# Shaping a minibinder interface on a bacterial GTP pyrophosphokinase

The target is a bacterial GTP pyrophosphokinase, or possibly one domain of it: MSTLEKAIGIACKAHKGKKDKAGTSYILHPLRVMMRMDSPREMMVAVMHDVVEDSEKWTLQKLNDEGFDQEVIKAIDALTKRGEETYMEFIERVSQNKIGIKVKLADLEDNMNIMRLGNLTEKDVARIDKYHHAWRFLRKDLQED

The starting design is a 63-residue minibinder: EFDYLEAVFKAIDENGEIDEEAFEELLENFPPDERAEIEEIAELLAPAFRRYAEEQSRKRRRR

A model of the two together, with the target as the first chain:
């Protein structure tokens, strides 16, 4: 049985105790991304978008076993970077999935919110530049569709 | 054992309204440092449930 409540529970357990760069509970990031979505399916993808990447416990197969539909699974797969991909190869793969595009845009926007960062390091600036490039690329795909 | 997510879900009704008395009672089961996180989660979830309920009402029909 697949529900928004189950997806939120999985994300909370998968990220329990994890902190972001500002020292805040990491779970707040996927929750904020979820709040940017319009449908339950989009919300489930958003809140779980890092679960497979960040947790040894959760795989795409395990999400399938929990009863999430294939559109959710495919979108989460699209949002899970693979070890051999460059960042832009990953972003191009995300662009092939409508839900993936929407979730990744919100993810990038949340990650570029510098007001939640303490001090901006050179690494932070470089990361923000990379994120902004990806964001511009994906916005073109969203507007076309 | 009690999961703080279960406590949050019990405190939020189908329309995204928080039963504050029930929520405060459930929070008493958790250490003070965990309460802040639980409150932040509830502040995000309640509007999500409210927006979901409003969308279902609009799609079903408005009358």
């Amino acid at each position: 049985m697949s529900t928004l409540e189950k997806a939120i529970g999985i994300a909370c357990k998968a990220h329990k105790g994890k902190k972001d760069k500002a020292g805040t509970s990491y779970i707040l990031h996927p929750l904020r991304v979820m709040m940017r979505m319009d449908s339950p399916r989009e919300m489930m993808v958003a809140v779980m978008h890092d679960v497979v990447e960040d947790s040894e416990k959760w795989t795409l197969q395990k999400l399938n076993d929990e009863g999430f539909d294939q559109e959710v699974i495919k979108a989460i797969d699209a949002l899970t970077k693979r070890g051999e991909e460059t960042y832009m190869e990953f972003i191009e793969r995300v662009s092939q999935n409508k839900i993936g595009i929407k979730v990744k845009l919100a993810d990038l926007e949340d990650n570029m919110n510098i007001m939640r960062l303490g001090n901006l390091t050179e690494k932070d600036v470089a990361r923000i530049d990379k994120y902004h490039h990806a964001w511009r690329f994906l916005r073109k795909d969203l507007q076309e569709d | 054992e009690f999961d703080y997510l279960e406590a949050v879900f019990k405190a939020i009704d189908e329309n995204g309204e928080i039963d504050e008395e029930a929520f405060e009672e459930l929070l008493e089961n958790f250490p003070p440092d965990e309460r802040a996180e639980i409150e932040e989660i509830a502040e995000l979830l309640a509007p999500a449930f409210r927006r979901y309920a409003e969308e279902q009402s609009r799609k079903r029909r408005r009358r």

The site is largely helical. Its hydrophobic residues, including target Leu4, Ile8, Ile27, Leu28, Leu31, Met34, Met35, Pro40 and Met43, lie among polar ones such as Glu5, Lys16, Ser25 and Asp38. All structures here are computed, and every binding outcome is inferred from them without any measurement.

Each mutant is made from, and compared with, the best sequence so far, called the working design. Initially this is the starting design, which the model cannot place reliably on the target.

## The binder's first and third helices

Leu5Lys in the first helix is paired with Glu40Leu in the third; neither original residue has assignable contacts yet. The pair is predicted to be harmful. The mutant also lacks a dependable placement, so contacts offer no explanation.

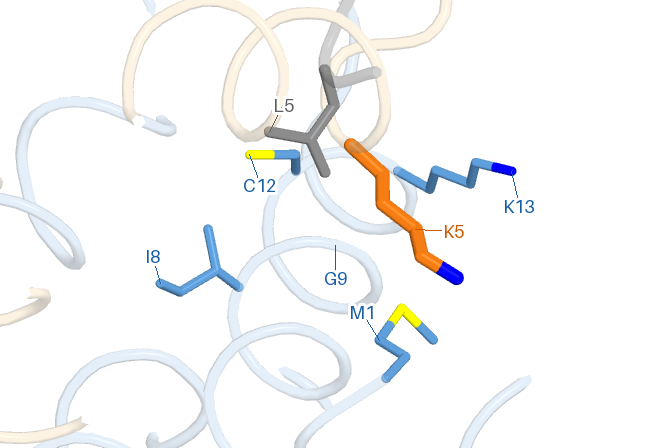
Leu5Lys near target Ile8, Cys12 and Lys13, with the old side chain in gray, the new one in orange and target residues in blue. In every panel, a dashed line is a polar contact in that particular model; some don't hold up in repeat predictions, and the text doesn't count them.

Pro47Ile replaces a third-helix proline, likewise without known contacts. It is expected to help, and the mutant becomes the working design. The binder now has a defined position, with Ile47 against target Met35. Proline cannot donate a backbone hydrogen bond, so its removal probably steadies the helix.

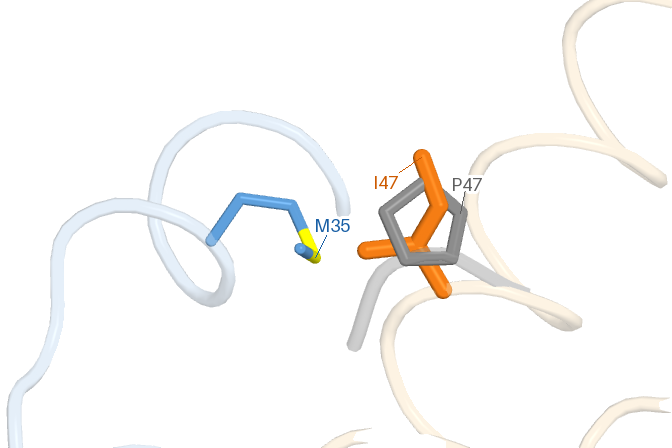
Pro47Ile beside target Met35.

## The surface around target Met34, Met35 and Pro40

Phe2Ser alters a loop residue that grazes target Lys16, while Ala48Leu enlarges one resting on target Met34. By the model, this mutant is less likely to bind. Ser2 makes no lasting contact, Leu48 meets target Met34 and Met35, and binder Leu44 also reaches Met35. Crowding at position 48 or loss of the phenylalanine may outweigh the added contacts.

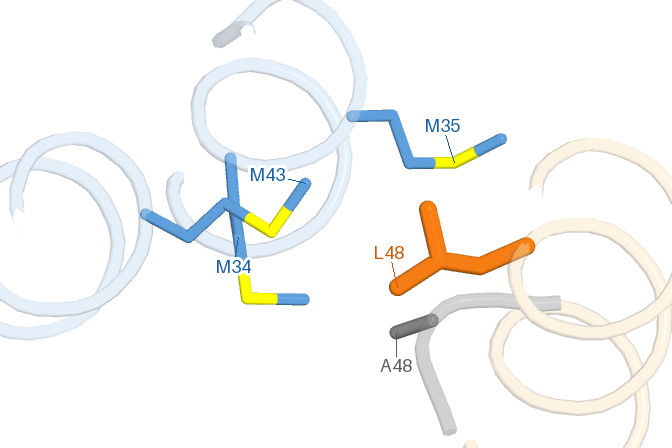
Ala48Leu with target Met34, Met35 and Met43.

Arg51Lys replaces an arginine that lies against target Met35 and hydrogen-bonds to the backbone of Met35 and Met37. The mutation is expected to hurt. Lysine keeps those bonds and leans on target Met43 instead, but packing is lost between binder Glu37 and target Ser25, and between binder Ile41 and target Ile27. This suggests a shift of the whole helix.

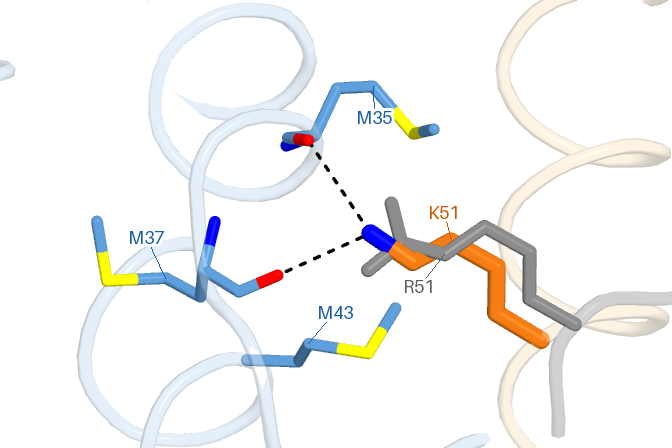
Arg51Lys with target Met35, Met37 and Met43.

Tyr52Trp and Glu55Gln change two neighbors of target Pro40, the tyrosine also touching target Ser2 and Leu4. Together they are predicted to be harmful. The binder loses its defined position, perhaps because tryptophan is too bulky here, though the glutamine could contribute.

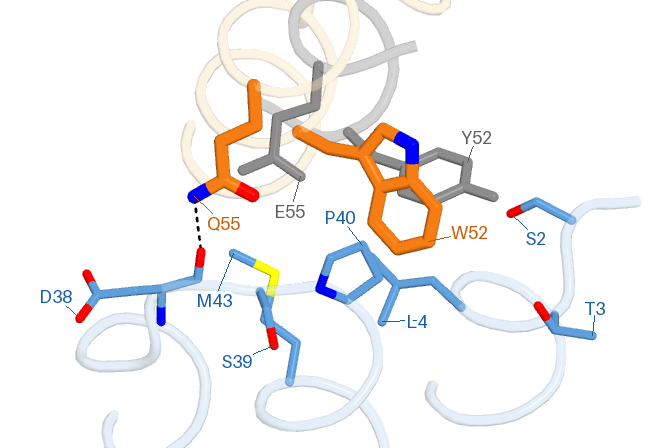
Tyr52Trp and Glu55Gln near target Ser2, Leu4, Pro40 and Met43.

## The middle of the binder's third helix

Asp33Ser changes a residue with no stable target contact, and Leu45Met one that sits against target Ile8 and Leu31. The model makes this mutant far more likely to bind, and both mutations are kept. Ser33 stays clear of the target, while Met45 retains the same partners. Flexible methionine may fit them better, or serine may favor the start of the helix; the contacts do not settle which.

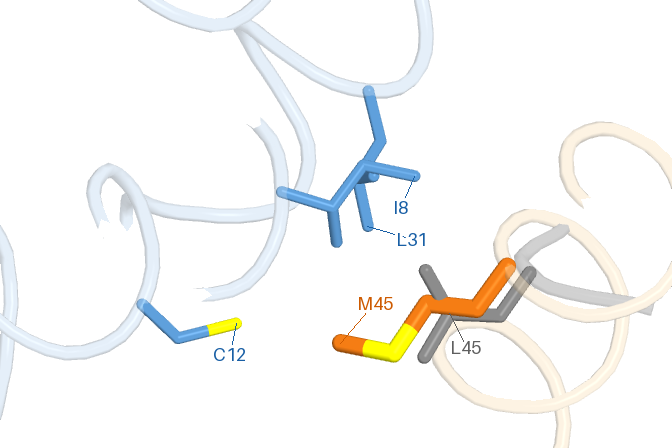
Leu45Met among target Ile8, Cys12 and Leu31.

Asp3Asn and Leu44Thr affect residues touching target Lys16 and Leu31, respectively. The combination is expected to hurt badly, and no reliable complex emerges. Threonine is shorter, more polar and less suited to helices than leucine, while asparagine removes a negative charge beside a lysine. Either could be responsible.

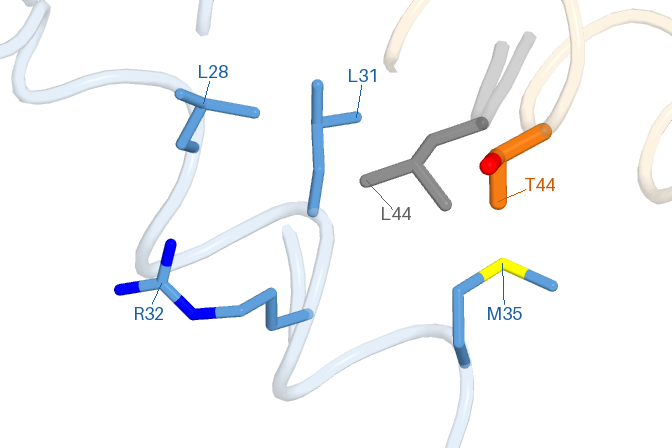
Leu44Thr, superimposed on the earlier design's pose, near target Leu28, Leu31, Arg32 and Met35.

Ala48Glu replaces the alanine on target Met34, and Arg51Phe the arginine that touches target Met35 and bonds to its backbone. These mutations are predicted to be very harmful. The binder's placement becomes uncertain, plausibly because glutamate brings charge to a nonpolar surface and a phenyl ring cannot replace the hydrogen bond.

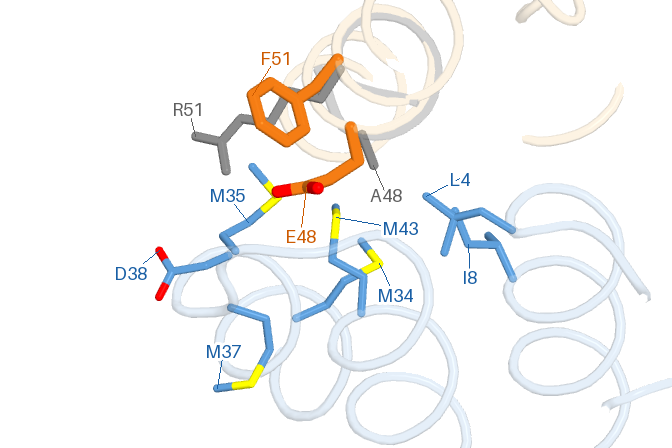
Ala48Glu and Arg51Phe, overlaid on the earlier design's pose, near target Met34, Met35, Met37 and Met43.

## The target's Ser25 loop and amino-terminal helix

Phe9Leu removes a ring lying on target Glu5, Ile8 and Gly9. It comes with Glu37Arg, at a residue that touches target Thr24 and Ser25 and hydrogen-bonds to the serine's backbone and side chain. Binding is far less likely, by the model. Leu9 only skims the ring's former partners. Arg37 stays against the loop but loses the bonds and approaches target Lys19, so charge repulsion may compound poorer packing.

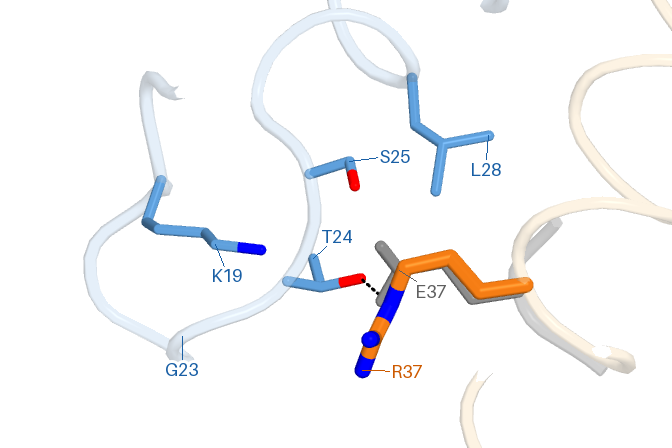
Glu37Arg with target Lys19, Thr24 and Ser25.

Glu1Ser changes the binder's first residue, which has no steady partner, while Phe49Leu trims a side chain on target Glu5 and Ile8. The pair is predicted to be helpful and enters the working design. Ser1 remains free, and Leu49 keeps the same neighbors, possibly fitting them more easily. Binder Glu37 loses its bond to the side chain of target Ser25, which therefore seems dispensable.

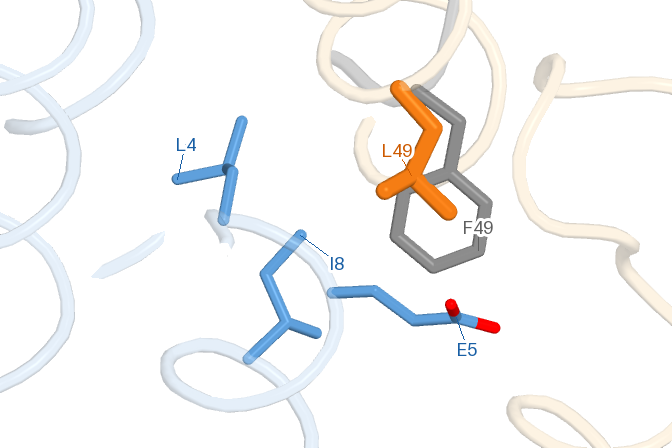
Phe49Leu beside target Leu4, Glu5 and Ile8.

## The methionine patch and the edges of the interface

Tyr4Gly removes a side chain that brushes target Ser25, and Ile47Val shortens one on target Met35. The mutations are expected to hurt considerably. Gly4 has no persistent contact, Val47 still meets Met35, and binder Glu37 regains its side-chain bond to Ser25. These modest differences explain little, but glycine may destabilize the binder's first helix.

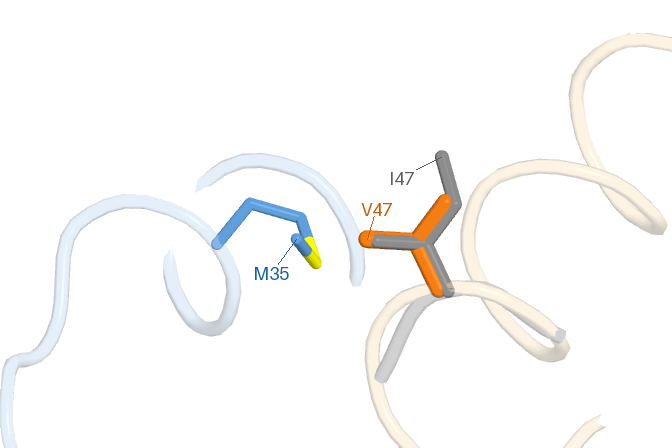
Ile47Val beside target Met35.

Ala48Gly and Glu55Met alter residues resting on target Met34 and Pro40, respectively. This mutant is more likely to bind, by the model, and becomes the working design. Gly48 only grazes target Leu4, Met34, Met35 and Met43, whereas Met55 spreads across target Ser39, Pro40 and Met43. Broader nonpolar packing is a plausible cause, although glycine may also allow a closer approach.

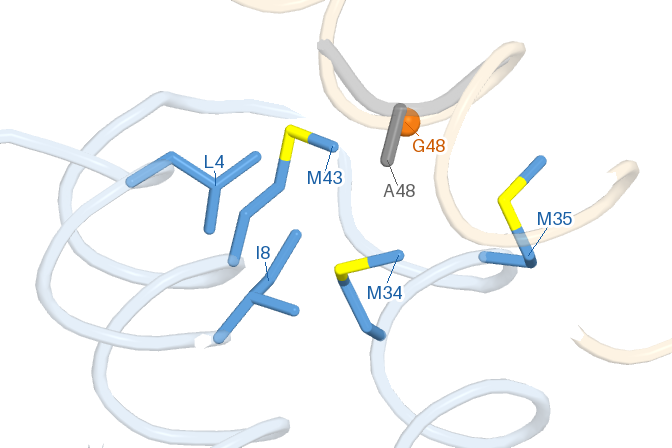
Ala48Gly among target Leu4, Met34, Met35 and Met43.

Phe2Leu and Glu24Gln involve residues with no sustained target contact in the working design. They are predicted to be harmless, but bring no gain and are not kept. Neither replacement engages the target, which probably accounts for the indifference.

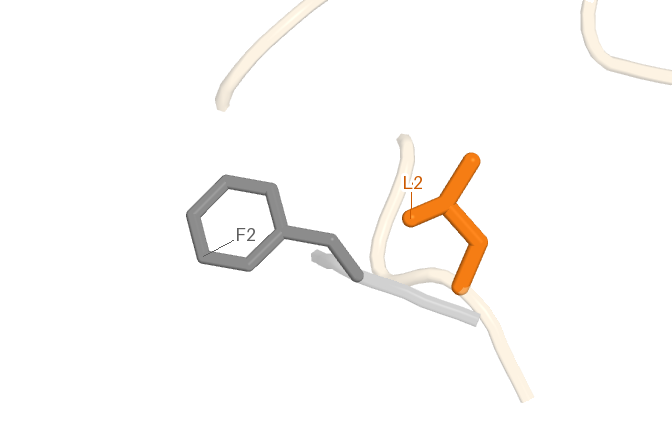
Phe2Leu, with no target residue near enough to draw.

Ile47Ala shrinks the residue on target Met35, while Arg51Lys revisits the donor to the backbone of target Met35 and Met37. The pair is expected neither to help nor to hurt, and the working design stands. Ala47 still touches Met35, and Lys51 preserves the bonds while reaching target Met43. Given its earlier result, lysine's acceptability seems to depend on the surrounding sequence.

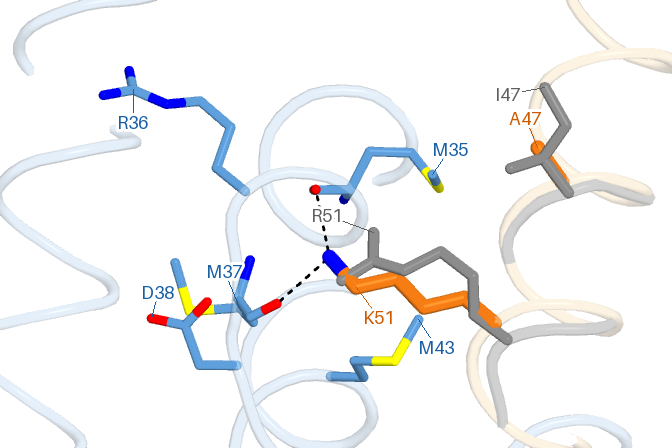
Arg51Lys and Ile47Ala near target Met35, Met37 and Met43.

## Along the binder's third helix and its flanks

Glu40Ile changes a residue lying on target Leu28, and Leu49Thr one nestled against target Leu4, Glu5 and Ile8. The model makes this mutant less likely to bind. Ile40 only brushes Leu28, and Thr49 scarcely reaches Leu4 and Ile8. Elsewhere, binder Glu6 meets target Lys13, and binder Glu37 and Tyr52 gain hydrogen bonds to target Ser25 and the Leu4 backbone, respectively. These additions apparently cannot offset the looser packing.

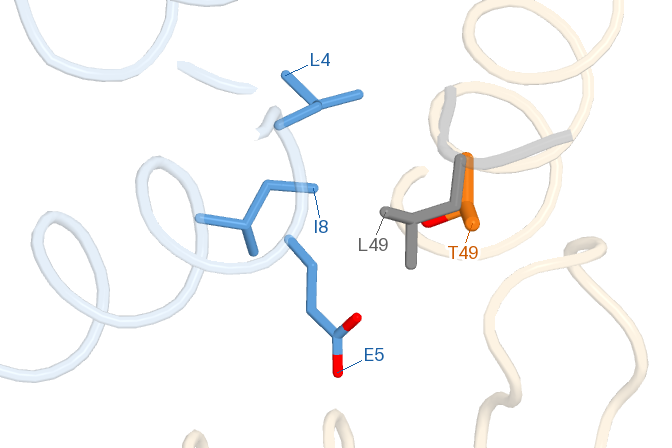
Leu49Thr with target Leu4, Glu5 and Ile8.

Leu44Gln replaces the leucine on target Leu31, and Tyr52Arg the ring covering target Thr3, Leu4 and Pro40. The combination is predicted to be severely harmful. No dependable placement remains, probably because polar and charged side chains are poor partners for these mostly nonpolar surfaces, though their separate effects are unknown.

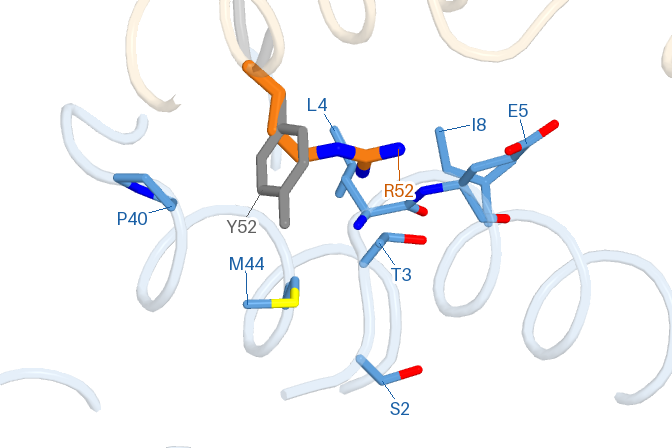
Tyr52Arg, laid over the earlier design's pose, near target Thr3, Leu4 and Pro40.

Glu28Asp and Pro32Glu fall in the binder's second helix and at the start of its third, where neither residue holds a target contact. Both together are predicted to be harmless and are not adopted. The new side chains also stay off the target, consistent with the unchanged outcome.

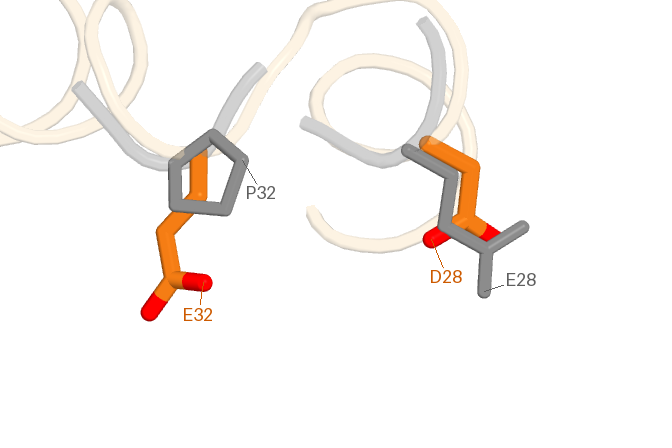
Glu28Asp and Pro32Glu, with no target residue within drawing range.

Ile47Ala, now alone, reduces the side chain on target Met35 to a methyl group. By the model, binding is about as likely as before, so isoleucine stays. Ala47 keeps the contact, binder Glu6 meets target Lys13, and binder Arg51 gains a salt bridge to target Asp38 and packing against Met43. The earlier benefit of Pro47Ile thus probably owes more to removing proline than to adding bulk.

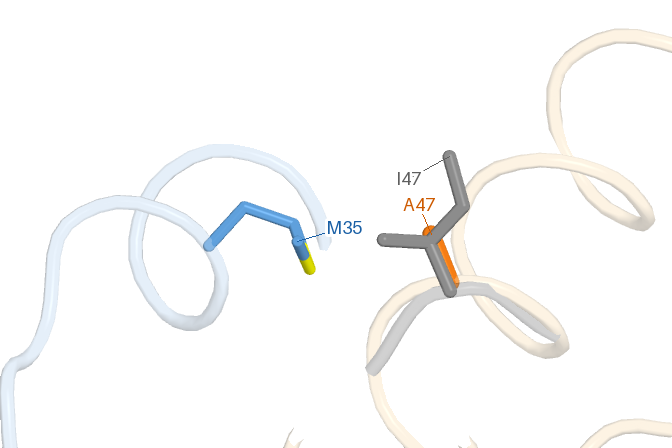
Ile47Ala beside target Met35.

## The assembled interface

The best design carries Glu1Ser, Asp33Ser, Leu45Met, Pro47Ile, Ala48Gly, Phe49Leu and Glu55Met. By the model, it has a well-defined interface and is far more likely to bind than the starting design.

Its sequence is: SFDYLEAVFKAIDENGEIDEEAFEELLENFPPSERAEIEEIAELMAIGLRRYAEMQSRKRRRR

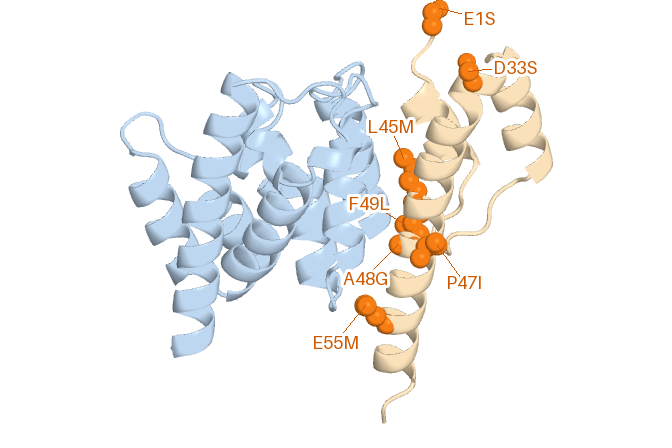
The whole final complex, with the target in pale blue, the binder in pale orange and side chains that differ from the start as orange spheres.

The predictions favor a helix, free of internal proline, that lays nonpolar side chains along the target's hydrophobic surface. Binder Ile41 covers target Ile27 and Leu28, while Leu44 and Met45 share target Leu31, with Met45 also reaching Ile8. Farther along, binder Leu49 meets target Leu4 and Ile8, Tyr52 spans target Leu4 and Pro40, and Met55 extends to target Met43. Position 47 accepts isoleucine or alanine, and position 48 appears to prefer a small residue. From the first helix, binder Leu5 adds packing on target Cys12 and Ile27, and Phe9 around target Ile8.

Polar side chains flank this core. Binder Glu37 hydrogen-bonds to the backbone of target Ser25, and binder Arg51, a more consistent choice than lysine, to that of target Met35 and Met37. Binder Asp3 lies against target Lys16.

The predictions disfavor polar replacements at binder positions 44 and 49, bulk or charge at 48, phenylalanine at 51, tryptophan or arginine at 52, positive charge at 37 and glycine at 4. Most of these preferences come from paired mutations, so they describe the favored surface more securely than the contribution of any one residue.